# Antibody substitutions against a phosphopantetheine-binding protein

The target is a phosphopantetheine-binding protein from Alphaproteobacteria, or one domain of it.

Target sequence: MTELEIELRALIIEVLNLEDLTEDEIGVEDDLFSDDGIALDSIDALELGVAVQKKYGVKLEPKDEKLQKYFQNIRLLAELIEMRR

Starting antibody Fv, numbered sequentially along each chain: VH: QVQLVQSGAEVKKPGASVKVSCKAFGYTFSKYILHWVRQAPGQGLEWVGWIYFKIDETNYAQKFQGRVTMTRDTSISTAYMELSRLRSDDTAVYYCARASRRSRAMVIWGQGTMVTVSS VL: DIQMTQSPSSVSASVGDRVTIACRASESIGKRLNWYQQRPGKAPQLLIYAASSLQSGVPSRFSGSGSGTDFTLTINSLQPEDFATYYCQQYLGLTTTFGGGTKLEIK

Folding the sequences together gives this model.
């Protein structure tokens, strides 16, 4: 698990106000949007995208459907950030 | 005490625009999604759109794209919904409603603003 | 767009009856469904969030169940103040949709 992945895990919990989760309860390949998992919604994806742009200085179009696959889990989101830095 | 207070009733002619205001009391206005929902006389609830000040985003129902604009003035804790090119079938009560952070449920509702569009 | 179909469009019942109201989504929405009560001349009020969670201050005779596409609102031991219209609301995507409403009339 990379340092970026560790940071993103903390960011997700803080930004989205996920009060009932701790960082070690989220795996980097866990589906963030699955009903069986964390069950984030599309507005969560927008809010997370804004926070990632602000924190890492990368340009993300929050409503771009092509980018939504990279929000599926922490590993994919970290990969997107590395591509865009 | 958390409260949303809306502007008064409006009577408009077809083709005009209307701007309804929604003033927030008792909470940090920028932290929450604010929805606009309308209800024509005798009809059900119809979602118009939302504005989320924290991330500076708006989203509108497809039916209203190009006719609705949602804005805010954070200095007076007030949100606005402007609907242009009014038609008689835009006659409705327009509500603002604050969503909860996690369930997206509309917990706090304004009192409603009647907008009548008639010749 | 996700369509929400409520049934029945109206129902008549007596005080003390058990009433169920159905809501069906055109695609799976998980548990991303809320229920509202609207009394005549009033703004809607939240009853149930996340399909089954009772909002604070709502009487325990109200309950919600379901997931995926099929959801129900149940009122046990109907009271005179429950005369109202009930709406479901989905919130899966960036937009939201209300069901068409169910008018509950007290006999």
């Amino acid at each position: 698990m990379t340092e970026l992945e560790i940071e993103l895990r903390a960011l997700i919990i803080e930004v989205l106000n996920l009060e009932d989760l701790t960082e070690d309860e989220i795996g980097v390949e866990d589906d963030l949007f699955s009903d069986d998992g964390i069950a984030l919604d599309s507005i969560d994806a927008l809010e997370l995208g804004v926070a990632v742009q602000k924190k890492y200085g990368v340009k993300l179009e929050p409503k771009d459907e092509k980018l939504q696959k990279y929000f599926q889990n922490i590993r994919l989101l970290a990969e997107l950030i590395e591509m865009r830095r | 005490q958390v409260q949303l207070v809306q502007s008064g009733a409006e009577v408009k002619k077809p083709g005009a625009s209307v701007k309804v205001s929604c003033k927030a009391f008792g909470y940090t206005f920028s932290k929450y999604i604010l929805h606009w929902v309308r209800q024509a006389p005798g009809q059900g609830l119809e979602w118009v759109g939302w504005i989320y000040f924290k991330i500076d985003e708006t989203n509108y129902a497809q039916k209203f794209q190009g006719r609705v604009t949602m804005t805010r003035d954070t200095s007076i804790s007030t949100a606005y919904m402007e609907l242009s090119r009014l038609r008689s079938d835009d006659t409705a009560v327009y509500y603002c409603a604050r969503a909860s952070r996690r369930s997206r449920a509309m917990v706090i509702w304004g009192q409603g603003t009647m907008v009548t569009v008639s010749s | 767009d996700i369509q929400m179909t409520q049934s029945p469009s109206s129902v008549s019942a007596s005080v003390g009856d058990r009433v169920t109201i159905a809501c069906r989504a055109s695609e799976s929405i998980g548990k991303r469904l809320n229920w509202y009560q609207q009394r005549p001349g009033k703004a809607p009020q939240l009853l149930i969030y996340a399909a089954s969670s009772l909002q604070s201050g709502v009487p325990s005779r109200f309950s919600g169940s379901g997931s995926g596409t099929d959801f129900t609102l149940t009122i046990n031991s109907l009271q005179p103040e429950d005369f109202a219209t009930y709406y479901c609301q989905q919130y899966l995507g960036l937009t939201t949709t209300f069901g068409g409403g169910t008018k509950l009339e007290i006999k």

All structures and binding effects here are computed predictions, untested by experiment.

1. What happens with heavy-chain M106L and light-chain G30S? The modelled interface improves, and this variant becomes the current lead. Glycine only grazes target D35, whereas serine hydrogen-bonds to it, and light-chain R32 now rests against target D41. Heavy-chain position 106 has no steady contact either way, so serine's hydroxyl is a plausible contributor, though neither substitution is tested alone.

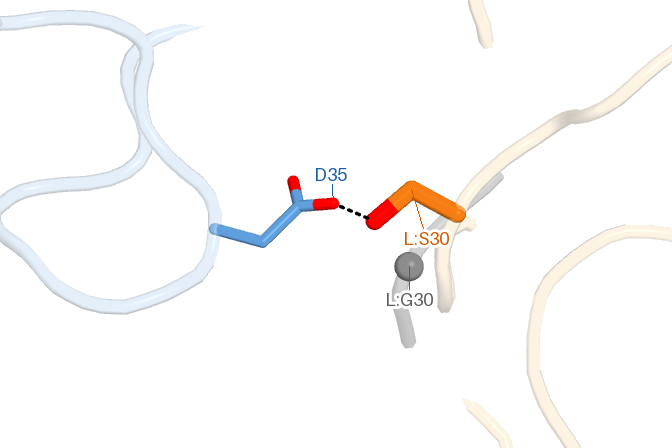
Light-chain G30S beside target D35, with the old residue gray, the new orange and the target blue. Dashes in these pictures mark polar contacts in a single prediction; a bond that most other predictions lack is treated as absent in the text.

2. How do heavy-chain R102F and R104N fare? The modelled interface deteriorates sharply. In the current lead, R102 forms a salt bridge with target D44 and lies against L18, while R104 pairs with target D41 and D44 and lies against I43. The variant cannot be placed reliably, perhaps because neither replacement offers these aspartates a positive charge.

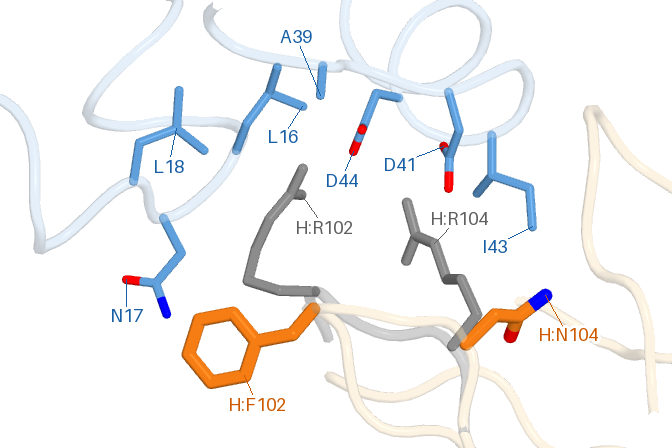
Heavy-chain R102F and R104N, overlaid on the lead's pose near target L18, D41, I43 and D44.

3. What about heavy-chain R104H with light-chain S30N? A large deterioration of the modelled interface follows. Histidine still touches target I43, but a hydrogen bond to D41 replaces arginine's salt bridges. Heavy-chain R101 picks up target D44, while heavy-chain R102 loses target L18. Since asparagine keeps the hydrogen bond to target D35, the shorter, mostly neutral histidine is the likelier cause.

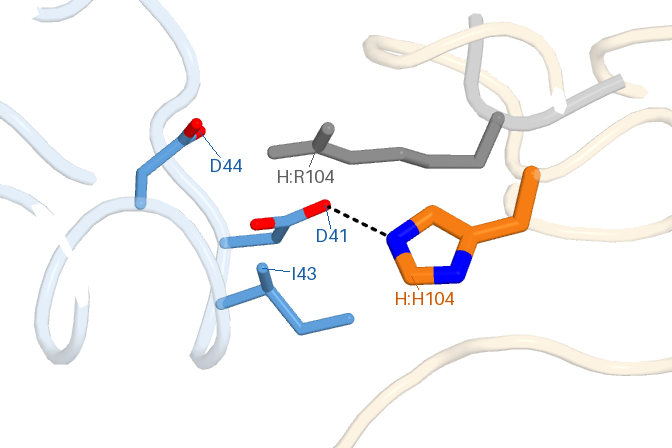
Heavy-chain R104H with target D41, I43 and D44.

4. What do light-chain R32K and L92S do? The modelled interface stays about level, and neither is kept. Lysine loses arginine's hydrogen bonds to the backbone of target A39 and L40 but remains against D41, suggesting that a long, positive side chain may suffice. Serine, like leucine, only brushes target D41 and S42.

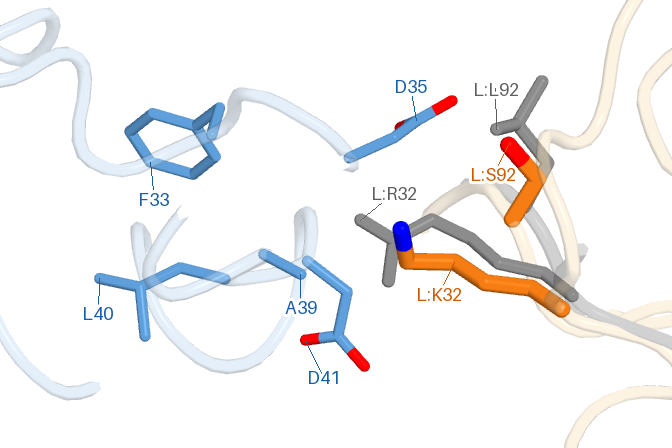
Light-chain R32K and L92S with target D35, A39, L40 and D41.

5. What follows from heavy-chain R104H and light-chain L94K? The modelled interface deteriorates greatly. The pair removes the arginine serving target D41 and D44 and puts a charge where leucine meets target S42 and I43. Either could be costly, but the variant's binding position is too uncertain to show new contacts.

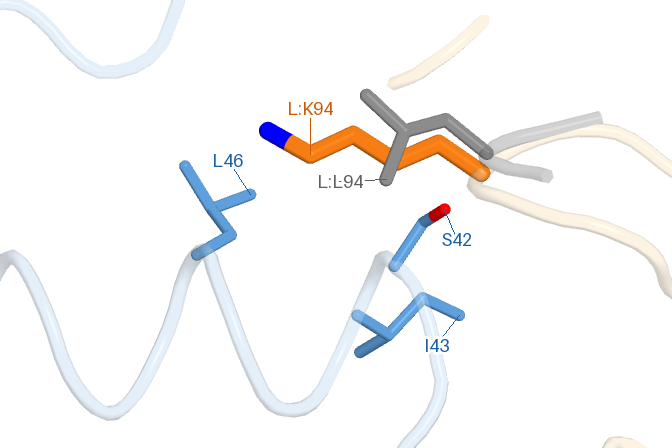
Light-chain L94K, overlaid on the lead's pose near target S42, I43 and L46.

6. How does heavy-chain R101K combine with R104Y? The modelled interface deteriorates severely. In the current lead, R101 hydrogen-bonds to the backbone of target V15 and pairs with E47. Lysine preserves that positive charge, whereas tyrosine cannot reproduce R104's salt bridges, which may matter more. No dependable arrangement emerges to check this.

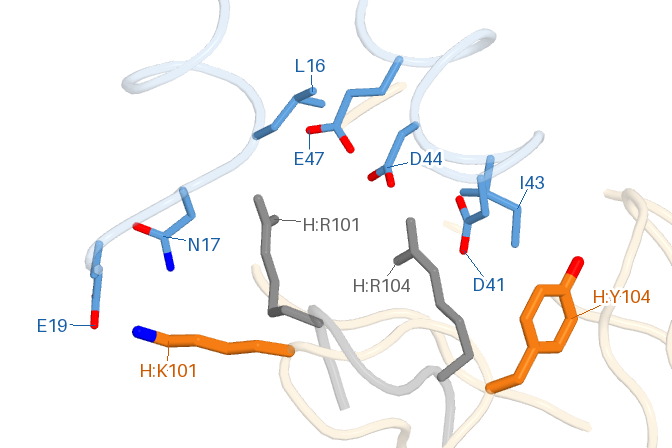
Heavy-chain R101K and R104Y, overlaid on the lead's pose near target D41, D44 and E47.

7. What comes of heavy-chain I55S and light-chain L92A? They bring a steep deterioration in the modelled interface, with no trustworthy placement. I55 nestles against target L46, E47 and V50, a largely nonpolar surface that small, polar serine would probably cover poorly. L92 has only glancing contacts to lose, although its share cannot be separated.

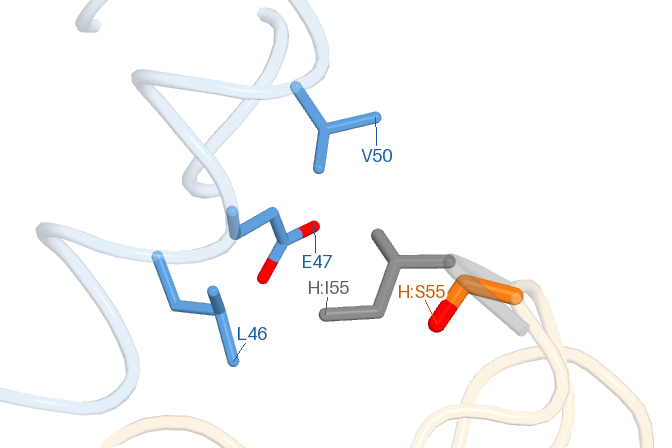
Heavy-chain I55S, overlaid on the lead's pose near target L46, E47 and V50.

8. What if the heavy chain takes R101S and R104G? The modelled interface deteriorates sharply, leaving the new contacts uncertain. Between them, the arginines form salt bridges with target E47, D41 and D44. Serine and glycine lack both their reach and their charge, and glycine may also loosen the CDR-H3 loop.

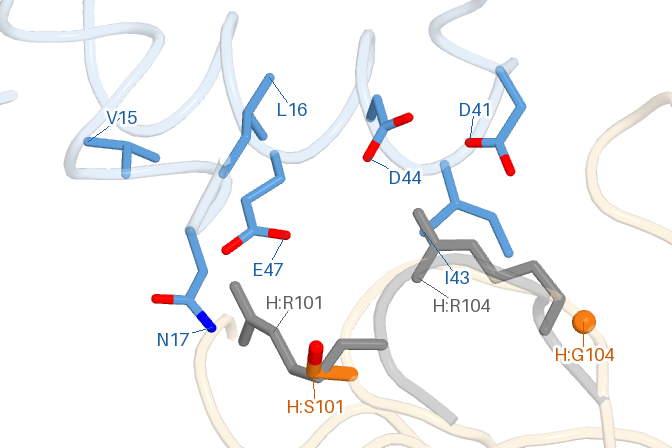
Heavy-chain R101S and R104G, overlaid on the lead's pose near target V15, D41, D44 and E47.

9. Where do heavy-chain K54V and R102Y take the design? The modelled interface deteriorates. K54 pairs with target E47 and hydrogen-bonds to the V15 backbone, whereas valine scarcely reaches E47. Tyrosine gives up R102's hold on target L18 and D44. Heavy-chain W50 gains contact with target L46, apparently too little to offset the lost charge pairing.

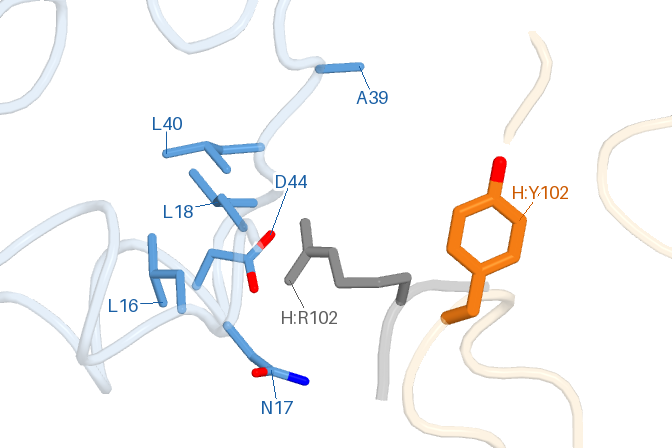
Heavy-chain R102Y with target L16, L18 and D44.

10. What is the effect of heavy-chain W50E and K54Y? The modelled interface deteriorates greatly, and the antibody's position becomes unclear. W50 lies against target I43, so glutamate would replace a broad aromatic contact with negative charge near an acidic surface. Tyrosine cannot supply K54's salt bridge to target E47, so both may contribute.

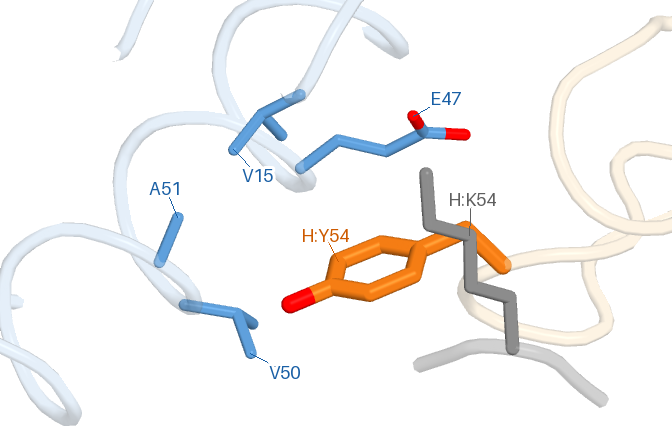
Heavy-chain K54Y with target V15, E47, V50 and A51.

11. How do heavy-chain F53S and light-chain Y91T compare with the current lead? The modelled interface improves, and both are carried forward. Neither aromatic residue has a steady target contact. Serine adds none and threonine just grazes target D41, while light-chain S30 settles against target D35. These small shifts do not clearly explain the gain.

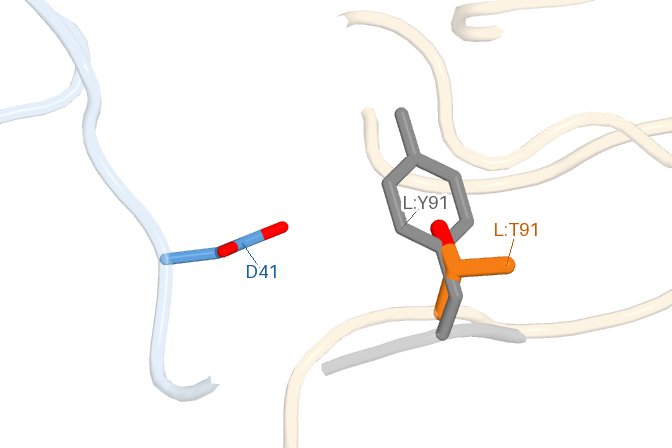
Light-chain Y91T beside target D41.

12. What results from heavy-chain R101K and light-chain R32G? Deterioration of the modelled interface follows. Lysine only skims target E47, losing R101's salt bridge and backbone bond. Glycine forfeits R32's contacts with target A39, L40 and D41. Heavy-chain R102 and light-chain S30 also lose packing, against target L18 and D35 respectively, so the cost may be spread out.

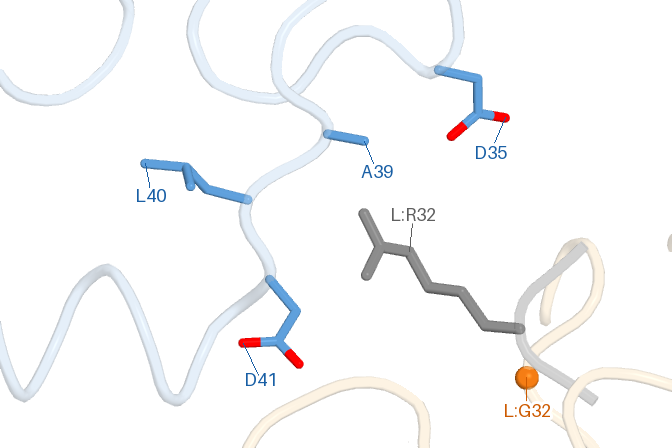
Light-chain R32G with target D35, A39, L40 and D41.

13. How does the design respond to heavy-chain I33K and R102S? Its modelled interface deteriorates severely, without a reliable bound arrangement. Lysine brings charge to a hydrophobic contact with target I43. Serine is probably too short to replace R102, which links the target's L16 backbone, L18 and D44.

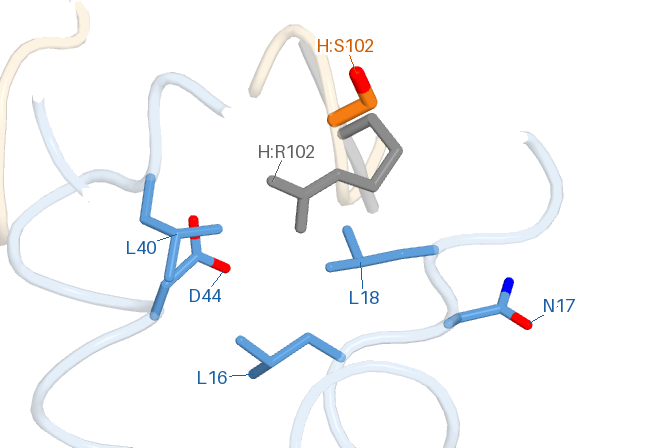
Heavy-chain R102S, overlaid on the lead's pose near target L16, L18 and D44.

14. What about heavy-chain T58I with light-chain L92H? The modelled interface improves, making this the current lead. Isoleucine drops threonine's faint contact with target K63, histidine brushes target D41 and S42 much as leucine does, and light-chain S30 loses its packing against target D35. The contacts leave this improvement unexplained.

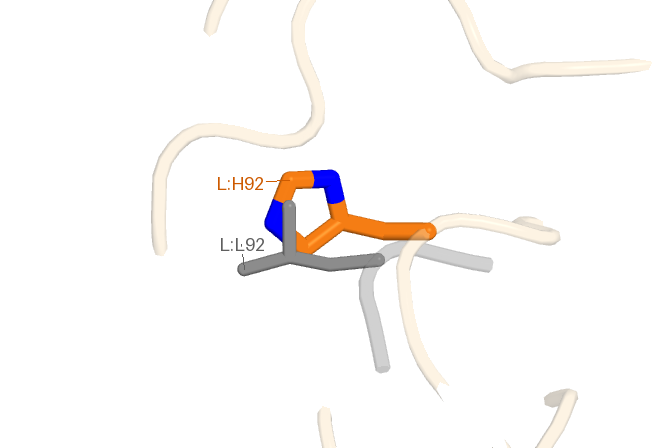
Light-chain L92H, with no target residue near enough to draw.

15. What do heavy-chain R102S and R104S do together? The modelled interface deteriorates steeply. S102 has no steady contact and S104 hardly reaches target D41 and I43, so both arginines' salt bridges disappear. Heavy-chain R101 also loses its bond to target V15. Light-chain L94 gains contact with target K63, which seems a poor exchange.

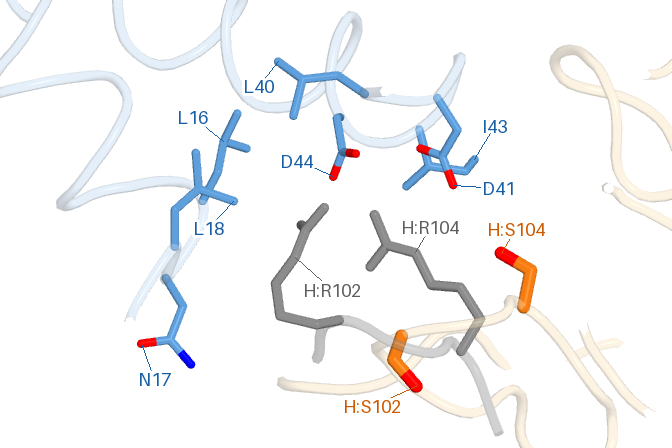
Heavy-chain R102S and R104S with target L18, D41, I43 and D44.

16. How do heavy-chain R101P and light-chain H92N fare? The modelled interface is essentially unchanged, and the current lead stays. Proline only grazes target N17, giving up arginine's bonds to V15 and E47, while asparagine loses histidine's faint contacts. R101 therefore looks dispensable in this trial: a modelled salt bridge need not be an important one.

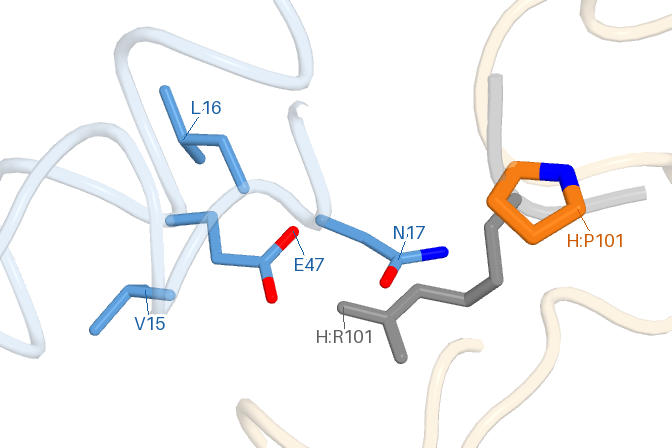
Heavy-chain R101P with target V15, L16, N17 and E47.

17. What happens with heavy-chain I55L and R104Y? The modelled interface deteriorates greatly, and no dependable placement is found. Leucine stays hydrophobic, though its different branching could alter the fit against target L46, E47 and V50. Losing R104's salt bridges is the stronger suspect, given the earlier trials that replace it.

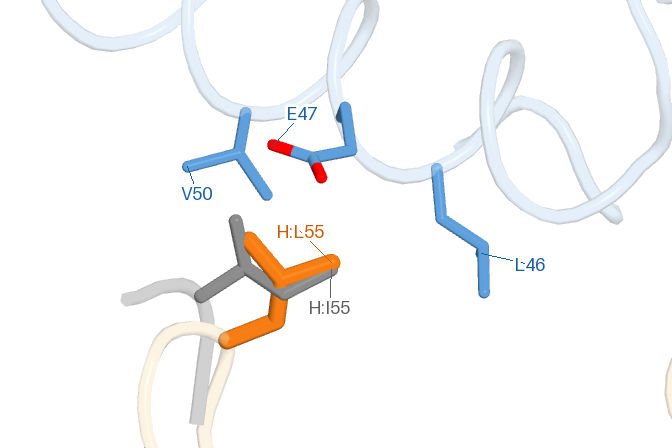
Heavy-chain I55L with target L46, E47 and V50.

18. What comes of heavy-chain R102K and light-chain S30Y? The modelled interface deteriorates. Lysine keeps the charge but leaves target L16, L18 and D44, merely brushing D20. Tyrosine lies against target D35 and bonds to its backbone, replacing serine's hydrogen bond. Position 102 may need arginine's longer reach and branched hydrogen-bonding group, though tyrosine could share the cost.

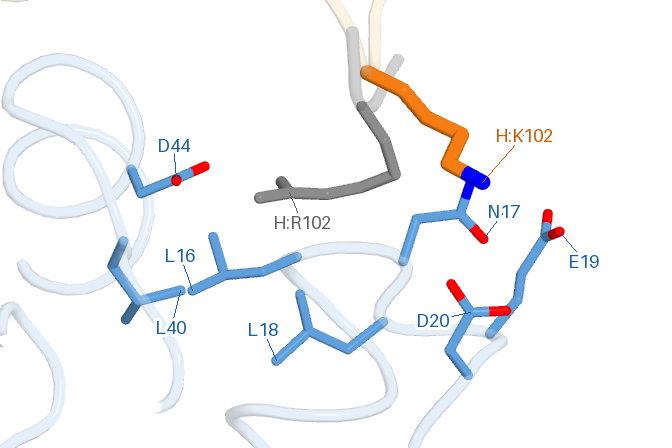
Heavy-chain R102K with target L16, L18, D20 and D44.

Which design ranks highest overall? It is the one from trial 14, carrying heavy-chain F53S, T58I and M106L with light-chain G30S, Y91T and L92H. Its interface is confidently modelled and greatly improved over the start.

Final sequences: VH: QVQLVQSGAEVKKPGASVKVSCKAFGYTFSKYILHWVRQAPGQGLEWVGWIYSKIDEINYAQKFQGRVTMTRDTSISTAYMELSRLRSDDTAVYYCARASRRSRALVIWGQGTMVTVSS VL: DIQMTQSPSSVSASVGDRVTIACRASESISKRLNWYQQRPGKAPQLLIYAASSLQSGVPSRFSGSGSGTDFTLTINSLQPEDFATYYCQQTHGLTTTFGGGTKLEIK

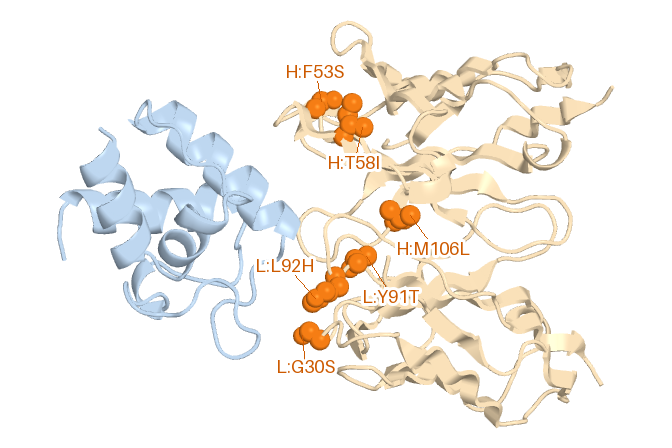
The final complex, with the target pale blue, the antibody pale orange and side chains that differ from the start as orange spheres.

What does this target want from a binder? The predictions favor long, positive side chains facing its acidic residues, above all heavy-chain R104 at target D41 and D44, and heavy-chain R102 at target D44 and the L16 backbone. Every variant replacing either ranks lower, though each also carries a second substitution. Heavy-chain K54 and Y52 engage target E47, and heavy-chain E57 pairs with target K63. On the light chain, the models favor serine at position 30 for target D35, and arginine or lysine at 32 beside target D41.

They also favor hydrophobic cover: heavy-chain I33, W50 and Y52 and light-chain L94 around target I43, and heavy-chain I55 against target L46 and V50. Heavy-chain position 101 and light-chain position 92 appear more tolerant. The predictions argue against putting charged or small polar residues into the hydrophobic contacts, and against shortening or neutralizing heavy-chain R102 and R104.